User: The target is a metallohydrolase from Pseudomonadota, or possibly one domain of it.

Target sequence: MQQLFPDLWQTAAQYPFGPAVTTHAYLWLRADGNVLFYNTGLAAELDAIERLGGVAWQYLSHRDEVAPSLADIRRRFGARLCCHALEAPFAGRISPVDVAFDAAHTPLANLDVIPTPGHTPGSTCYRIRSAHGPTYLFTGDTLFPDGAGWGTYVAAAQRDTLRQSLALLRDPAPDVVLSSAARDPDGYRRLTGPDWQRVLDEAIDSLR

Starting nanobody, numbered sequentially along the chain: EVQLVESGGGLVQAGGSLRLSCVASGIIDSFKGAAWYRQPPGNERDWVATILDDKLYYADSVKGRFTVSRDNAKNTLYLQMNSLEPEDTATYYCWDMIENIWGQGTLVTVSS

A model of the two together, with the target as the first chain:
Amino acid sequence: MQQLFPDLWQTAAQYPFGPAVTTHAYLWLRADGNVLFYNTGLAAELDAIERLGGVAWQYLSHRDEVAPSLADIRRRFGARLCCHALEAPFAGRISPVDVAFDAAHTPLANLDVIPTPGHTPGSTCYRIRSAHGPTYLFTGDTLFPDGAGWGTYVAAAQRDTLRQSLALLRDPAPDVVLSSAARDPDGYRRLTGPDWQRVLDEAIDSLR
Amino acid sequence: EVQLVESGGGLVQAGGSLRLSCVASGIIDSFKGAAWYRQPPGNERDWVATILDDKLYYADSVKGRFTVSRDNAKNTLYLQMNSLEPEDTATYYCWDMIENIWGQGTLVTVSS
Repeated sequence: MQQLFPDLWQTAAQYPFGPAVTTHAYLWLRADGNVLFYNTGLAAELDAIERLGGVAWQYLSHRDEVAPSLADIRRRFGARLCCHALEAPFAGRISPVDVAFDAAHTPLANLDVIPTPGHTPGSTCYRIRSAHGPTYLFTGDTLFPDGAGWGTYVAAAQRDTLRQSLALLRDPAPDVVLSSAARDPDGYRRLTGPDWQRVLDEAIDSLR
Repeated sequence: EVQLVESGGGLVQAGGSLRLSCVASGIIDSFKGAAWYRQPPGNERDWVATILDDKLYYADSVKGRFTVSRDNAKNTLYLQMNSLEPEDTATYYCWDMIENIWGQGTLVTVSS
């Protein structure tokens, strides 16, 4: 694992689609229990997560993050598995889903859940107002680093849905965007507010 | 509704060849991002090969033996498998990244 901020750690990359695409998970450290965003199948990363205090809640952004390690994380840490209700049947094949939500809400202090359908029906973003100052936005596969720019992956029939979902992410502007998959070795980007508005405008326009 | 259907699997002796096909029904963006996976009996699904923006990527275990190609006119993705080994025995799946859909799979058995 690599520390990105005092309260945020990144797992080592995986390459489930080959070398052009990285996947990462993120551990948000909290006094009342840590949150893991996305998933990792790497046993060495679970050992590192244990040394950082384990996982109280695991939040999936969508069904492509489902893997046998969901059961391992639950067994090892007692983590509560959380995802959108439309993604829950896929995760439930591997590990019980403790929370299946269907609307935007704030389940924990400084954690906003933002359904952003498009890539999958229950695709979800998560926004964190860190006590250390930065706003983190976990975009799953809704919007991701793609070389020097940004990418989306969505069926033609769902382009309008994704455009509406991206508009939900406009304010407040994040300081850091962290995707599940990326066409980038780092999997995240640091931004300024004006940069974020341009990124969203370009992504929304590309889906017309 | 878009569906993916794999075909071309079967029983082959070690050193043999097979060509798998993945045919898309309905409207699809020509497999601009697509992949082949395989699931050996009793094991997890493993990545085999990817086509992404005209670039090809292969797992180390299949490099030089397997080739991905596509025919956009037929909405078909291919996996040419040469010099097959018993460890290549698996159910092979295609996946389309844009539509986020999987085929039902085709079984390949390589006998020693």

Model: Nothing here is measured in a lab: structures and outcomes alike are computed predictions.

User: Round one makes two binder mutations, K55D in CDR2 and N100V in CDR3. K55 has no lasting target contact, and N100 grazes the target's D64, H119 and T120. Is the prediction better, worse or a tie?

Model: A tie, so the starting design remains the baseline. D55 makes no steady contact either, while V100 rests against the target's R63, D64 and T120. Binder I98 settles onto target V154 and A155 but loses its backbone hydrogen bond to A155, and binder E99 leaves A155. Gains and losses may cancel.

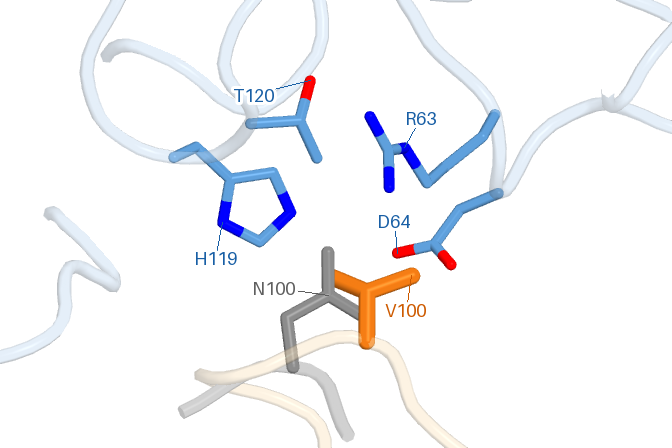
N100V beside target R63, D64, H119 and T120, with the old side chain gray, the new one orange and target residues blue. Throughout, dashed lines are the polar contacts of just the one model drawn; the discussion ignores those that don't recur across predictions.

User: Next is M97N in CDR3, where the methionine brushes the target's F17, H119 and Y153. Is it neutral for binding?

Model: No, it is predicted to be very detrimental and is dropped. No reliable bound structure emerges. In this design, a shorter, polar side chain may leave too little nonpolar surface against those target rings.

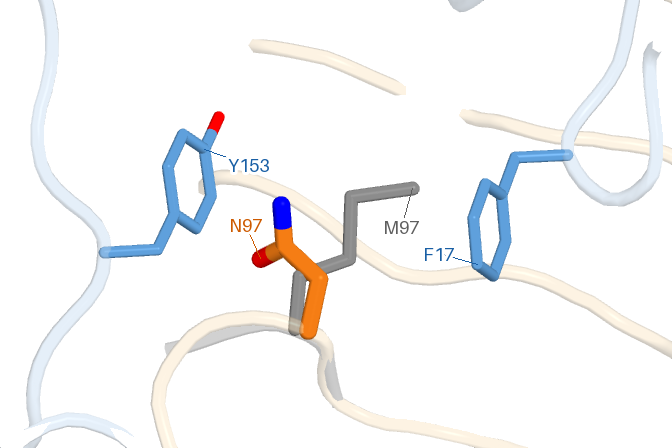
M97N overlaid on the baseline's pose, with target F17 and Y153.

User: Round three combines M97F, E99Y and N100V. M97 and N100 make the light contacts already described, and E99 lies against target A155. Is this variant predicted to be the better binder?

Model: Yes, predicted better, and all three mutations enter the baseline. F97 packs against target F17, Y99 against A155, and V100 against R63, D64, H119 and T120. The binder's L52, W95 and I98 also reach target Y153, D64 and V154 respectively, though I98 loses its backbone hydrogen bond. Broader packing probably helps, but no single mutation can take the credit.

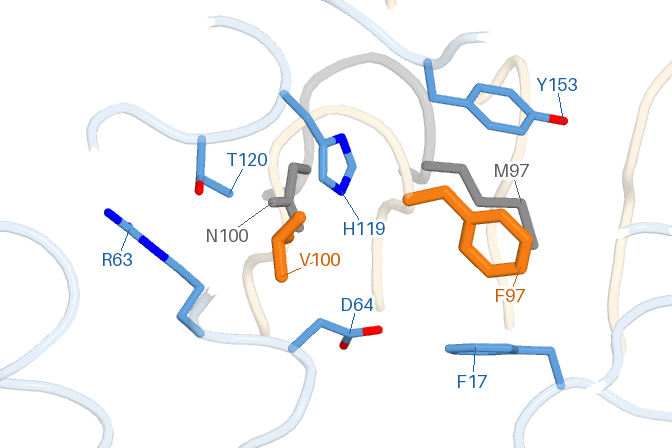
N100V and M97F with target F17, R63, D64, H119, T120 and Y153.

User: How would binding shift with S30G, D53E and Y99E? S30 in CDR1 has no steady contact, D53 in CDR2 forms a salt bridge with target R183, and Y99 sits on target A155.

Model: It would likely weaken sharply, so the baseline stands. The model cannot place this variant confidently. Glutamate keeps the charge at 53, but its extra length could misalign the salt bridge, and glycine could loosen CDR1. The three effects cannot be separated.

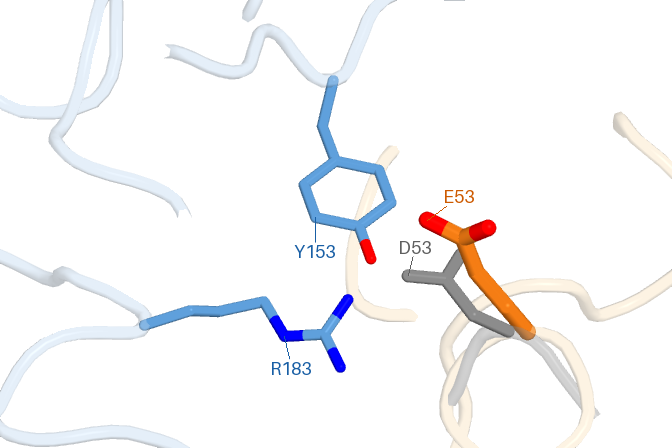
D53E overlaid on the baseline's pose, with target Y153 and R183.

User: Round five is G33F in CDR1, where the glycine makes no consistent contact. How would you tag it: better, worse or tie?

Model: Better, by the prediction, and F33 joins the baseline. Its ring packs against the target's F17, V21 and Y153, apparently filling a hydrophobic space that glycine leaves empty. Binder F97 now also reaches target H119, D141 and Y153, while W95 loses touch with D64.

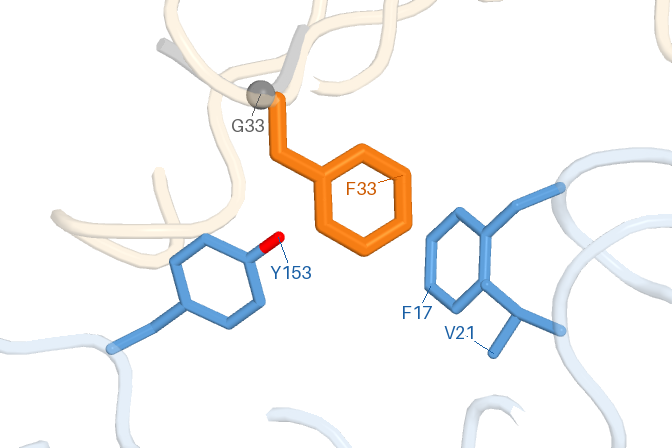
G33F with target F17, V21 and Y153.

User: Now come D53P, W95G and F97I. D53 pairs with target R183, W95 in CDR3 leans on target F17, and F97 meets F17, H119, D141 and Y153. Is the combination neutral?

Model: No, it is predicted to be highly detrimental, with no dependable pose, and is discarded. Proline cannot form the salt bridge, and two aromatic rings disappear from around target F17. Any of these losses could contribute.

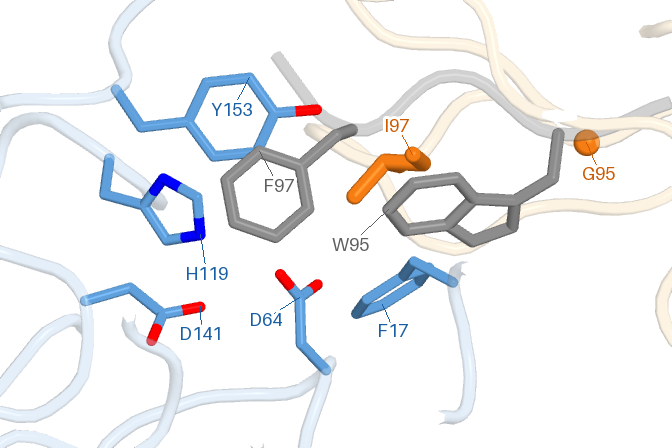
F97I and W95G with target F17, D64, H119, D141 and Y153.

User: Round seven pairs F33V with L52V. F33 touches the target's F17, V21 and Y153, and L52 in CDR2 lies against target R183. Is this the better binder?

Model: No, it is predicted to be far worse, and the baseline holds. Its placement on the target is uncertain. Both positions stay hydrophobic, but valine may be too short to reach at one or both.

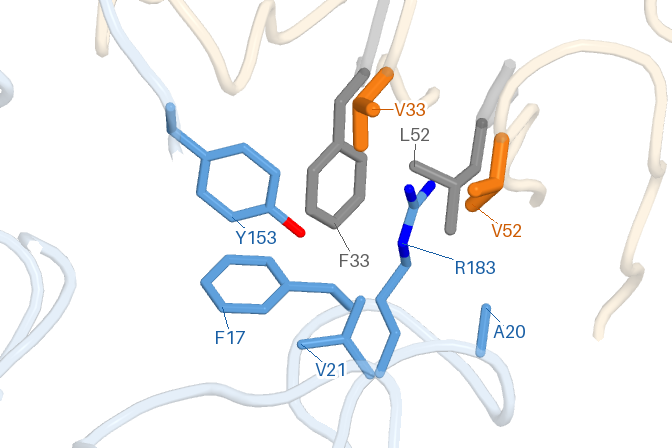
L52V and F33V with target F17, A20, V21, Y153 and R183.

User: V100 nestles against the target's R63, D64, H119 and T120. What would V100E do to binding?

Model: It would probably weaken it greatly, so valine stays. No convincing complex is predicted. Although target R63 might seem a partner for glutamate, the acidic D64 is also close, and burying a negative charge beside it is likely costly.

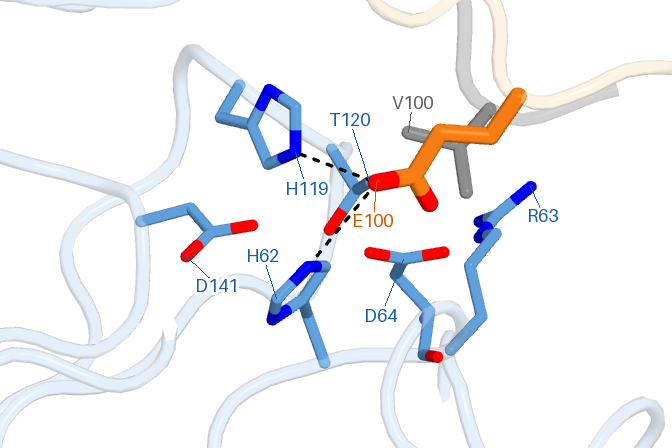
V100E with target H62, R63, D64, H119, T120 and D141.

User: Round nine brings D29N and I98H. D29 in CDR1 forms a salt bridge with target R159 in the starting design, but now only skims A156. I98 packs along target Y153, V154 and A155. Better, worse or tie?

Model: Much worse in the prediction, and neither is kept. There is no trustworthy pose to inspect. A polar histidine may suit that largely nonpolar stretch poorly, though the charge lost at 29 could matter too.

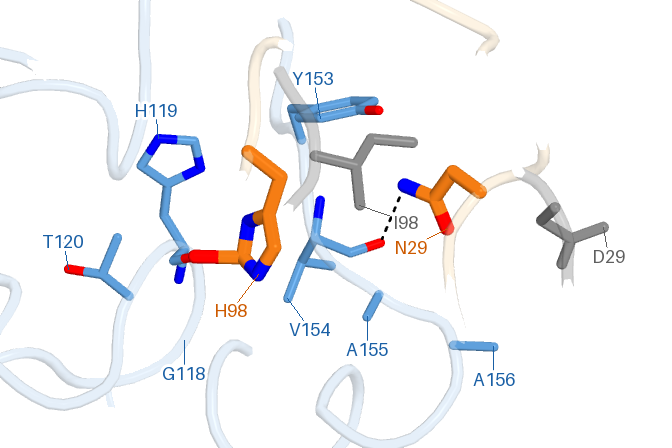
I98H and D29N with target G118, H119, T120, Y153, V154, A155 and A156.

User: Next is F97N, replacing the ring that contacts target F17, H119, D141 and Y153. Is that a neutral change?

Model: No, it is predicted to be beneficial, and N97 goes into the baseline. It packs only against target Y153, so the contacts do not explain the gain. Asparagine here fares very badly in round two, but the binder has since acquired F33, Y99 and V100. Perhaps, with F33 covering target F17 and Y153, bulk at 97 is no longer needed.

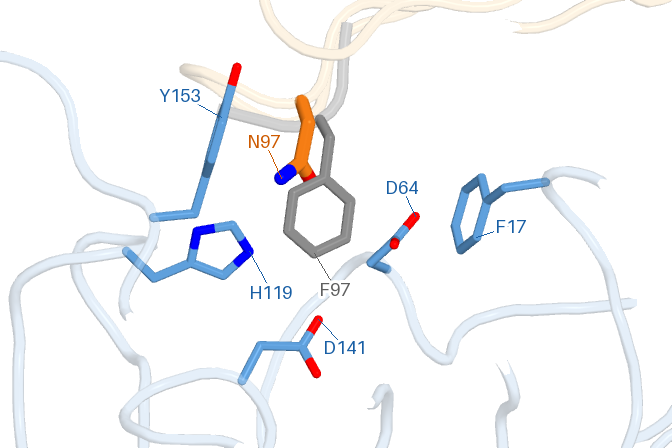
F97N with target F17, D64, H119, D141 and Y153.

User: Round eleven is D53N, at the salt bridge with target R183. Is this variant expected to bind better?

Model: No, it is predicted to be far worse, with no confidently modelled complex, and D53 stays. Asparagine is nearly the same size as aspartate but uncharged, which suggests that the charge opposite R183 is what matters.

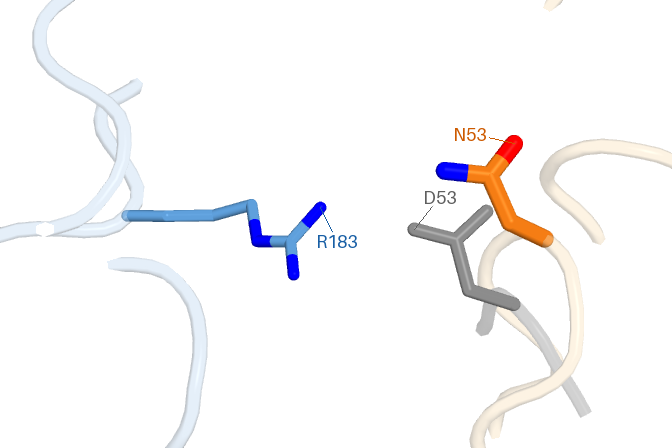
D53N with target R183.

User: How would binding change with S30G and F33L? S30 still has no regular contact. F33 packs against target F17, V21 and Y153, and its backbone hydrogen-bonds to Y153.

Model: It would likely weaken a great deal, leaving the baseline unchanged. L33 keeps only the packing on target Y153, G30 makes no steady contact, and binder D29 moves onto target A156. Leucine seems unable to span the space the ring fills, although S30G may share the blame.

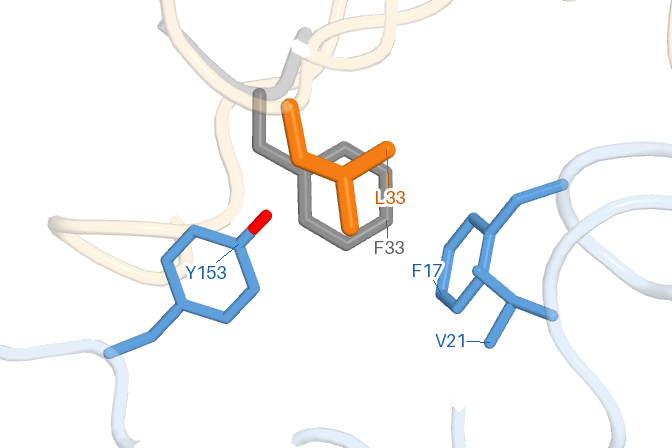
F33L with target F17, V21 and Y153.

User: Round thirteen is W95I, where the tryptophan rests on target F17. Which tag fits: better, worse or tie?

Model: Worse, by a large predicted margin, so W95 remains. I95 has no stable contact with the target, and binder N97 shifts from target Y153 to F17. The broad tryptophan ring probably provides a reach that isoleucine lacks.

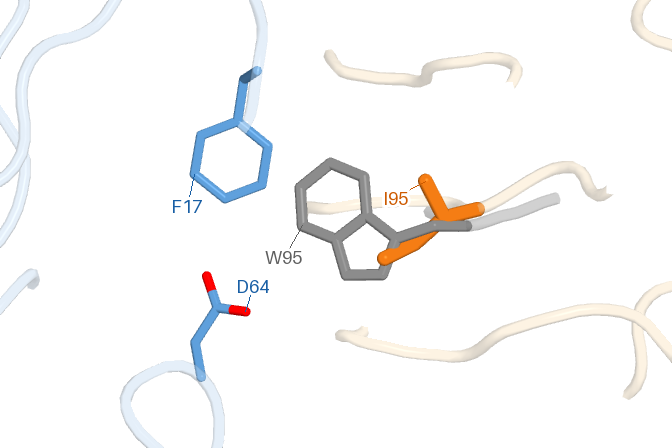
W95I with target F17 and D64.

User: Then comes F33N alone, at the residue contacting target F17, V21 and Y153. Is it neutral for binding?

Model: No, it is predicted to be strongly detrimental and is set aside. The model finds no secure pose. A small polar amide is presumably a poor match for this hydrophobic patch, in keeping with the valine and leucine variants, which also lack the ring.

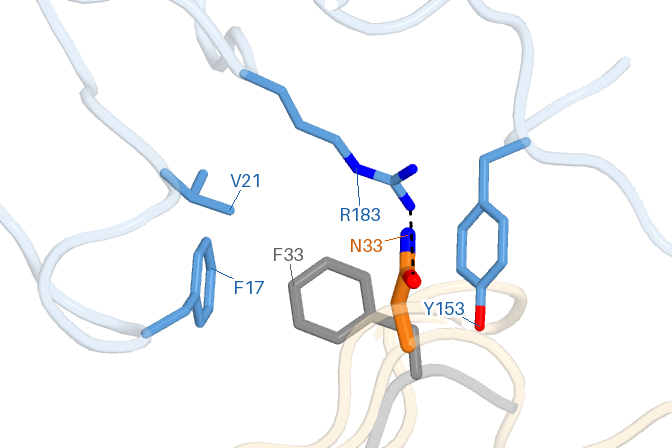
F33N with target F17, V21, Y153 and R183.

User: Round fifteen combines K55D and Y99E. K55 makes no lasting contact, and Y99 lies on target A155. Is this predicted to be the better binder?

Model: Yes, predicted better, and both mutations are carried forward. D55 still has no steady contact, E99 only grazes the target's R63, H119, T120 and Q158, and binder K32 now packs against target Y153. These contacts offer no clear explanation, and neither mutation is tested alone. Earlier, K55D is part of a tie and Y99E part of a large loss, so their effects may depend on the accompanying residues.

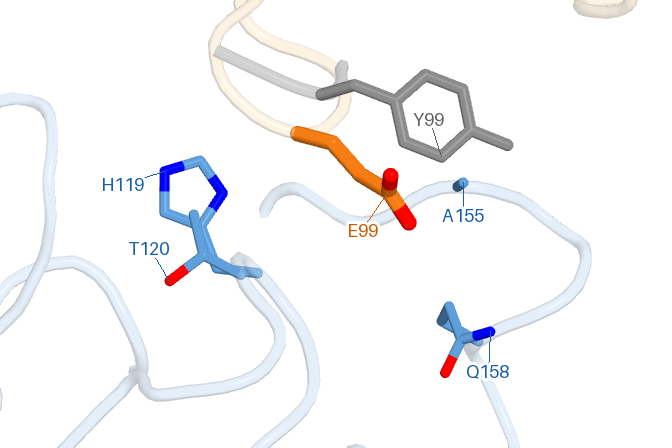
Y99E with target H119, T120, A155 and Q158.

User: Which design is best overall, and what does this target want?

Model: The round fifteen design, which is predicted to bind far better than the start and has a confidently modelled interface. It carries G33F, K55D, M97N and N100V, with position 99 back to glutamate.

Final sequence: EVQLVESGGGLVQAGGSLRLSCVASGIIDSFKFAAWYRQPPGNERDWVATILDDDLYYADSVKGRFTVSRDNAKNTLYLQMNSLEPEDTATYYCWDNIEVIWGQGTLVTVSS

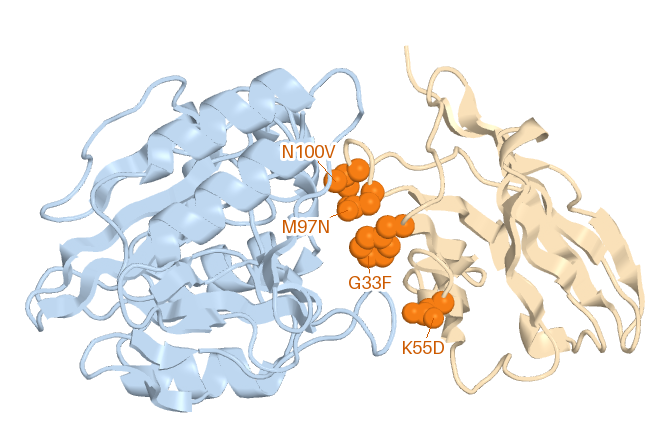
The whole final complex, with the target pale blue, the binder pale orange and side chains that differ from the start as orange spheres.

The predictions favor large aromatic side chains around the target's F17: binder F33, which also reaches V21 and Y153, and W95. Binder Y37, W47 and T50 hydrogen-bond to the target backbone at P16 and F17, and Y57 covers P19 and A20, though none of these binder residues is varied.

They also favor aspartate at binder position 53, opposite target R183, and an uncharged residue such as valine at 100, beside target D64. Hydrophobic L52 against R183 and I98 along Y153 to A155 look worth keeping, although each is changed only in combination. Position 97 depends on context, with asparagine favored only in the later design containing F33.

The changes to avoid, by these predictions, are shrinking the binder's rings at 33 or 95, removing the charge at 53 and putting an acidic side chain at 100.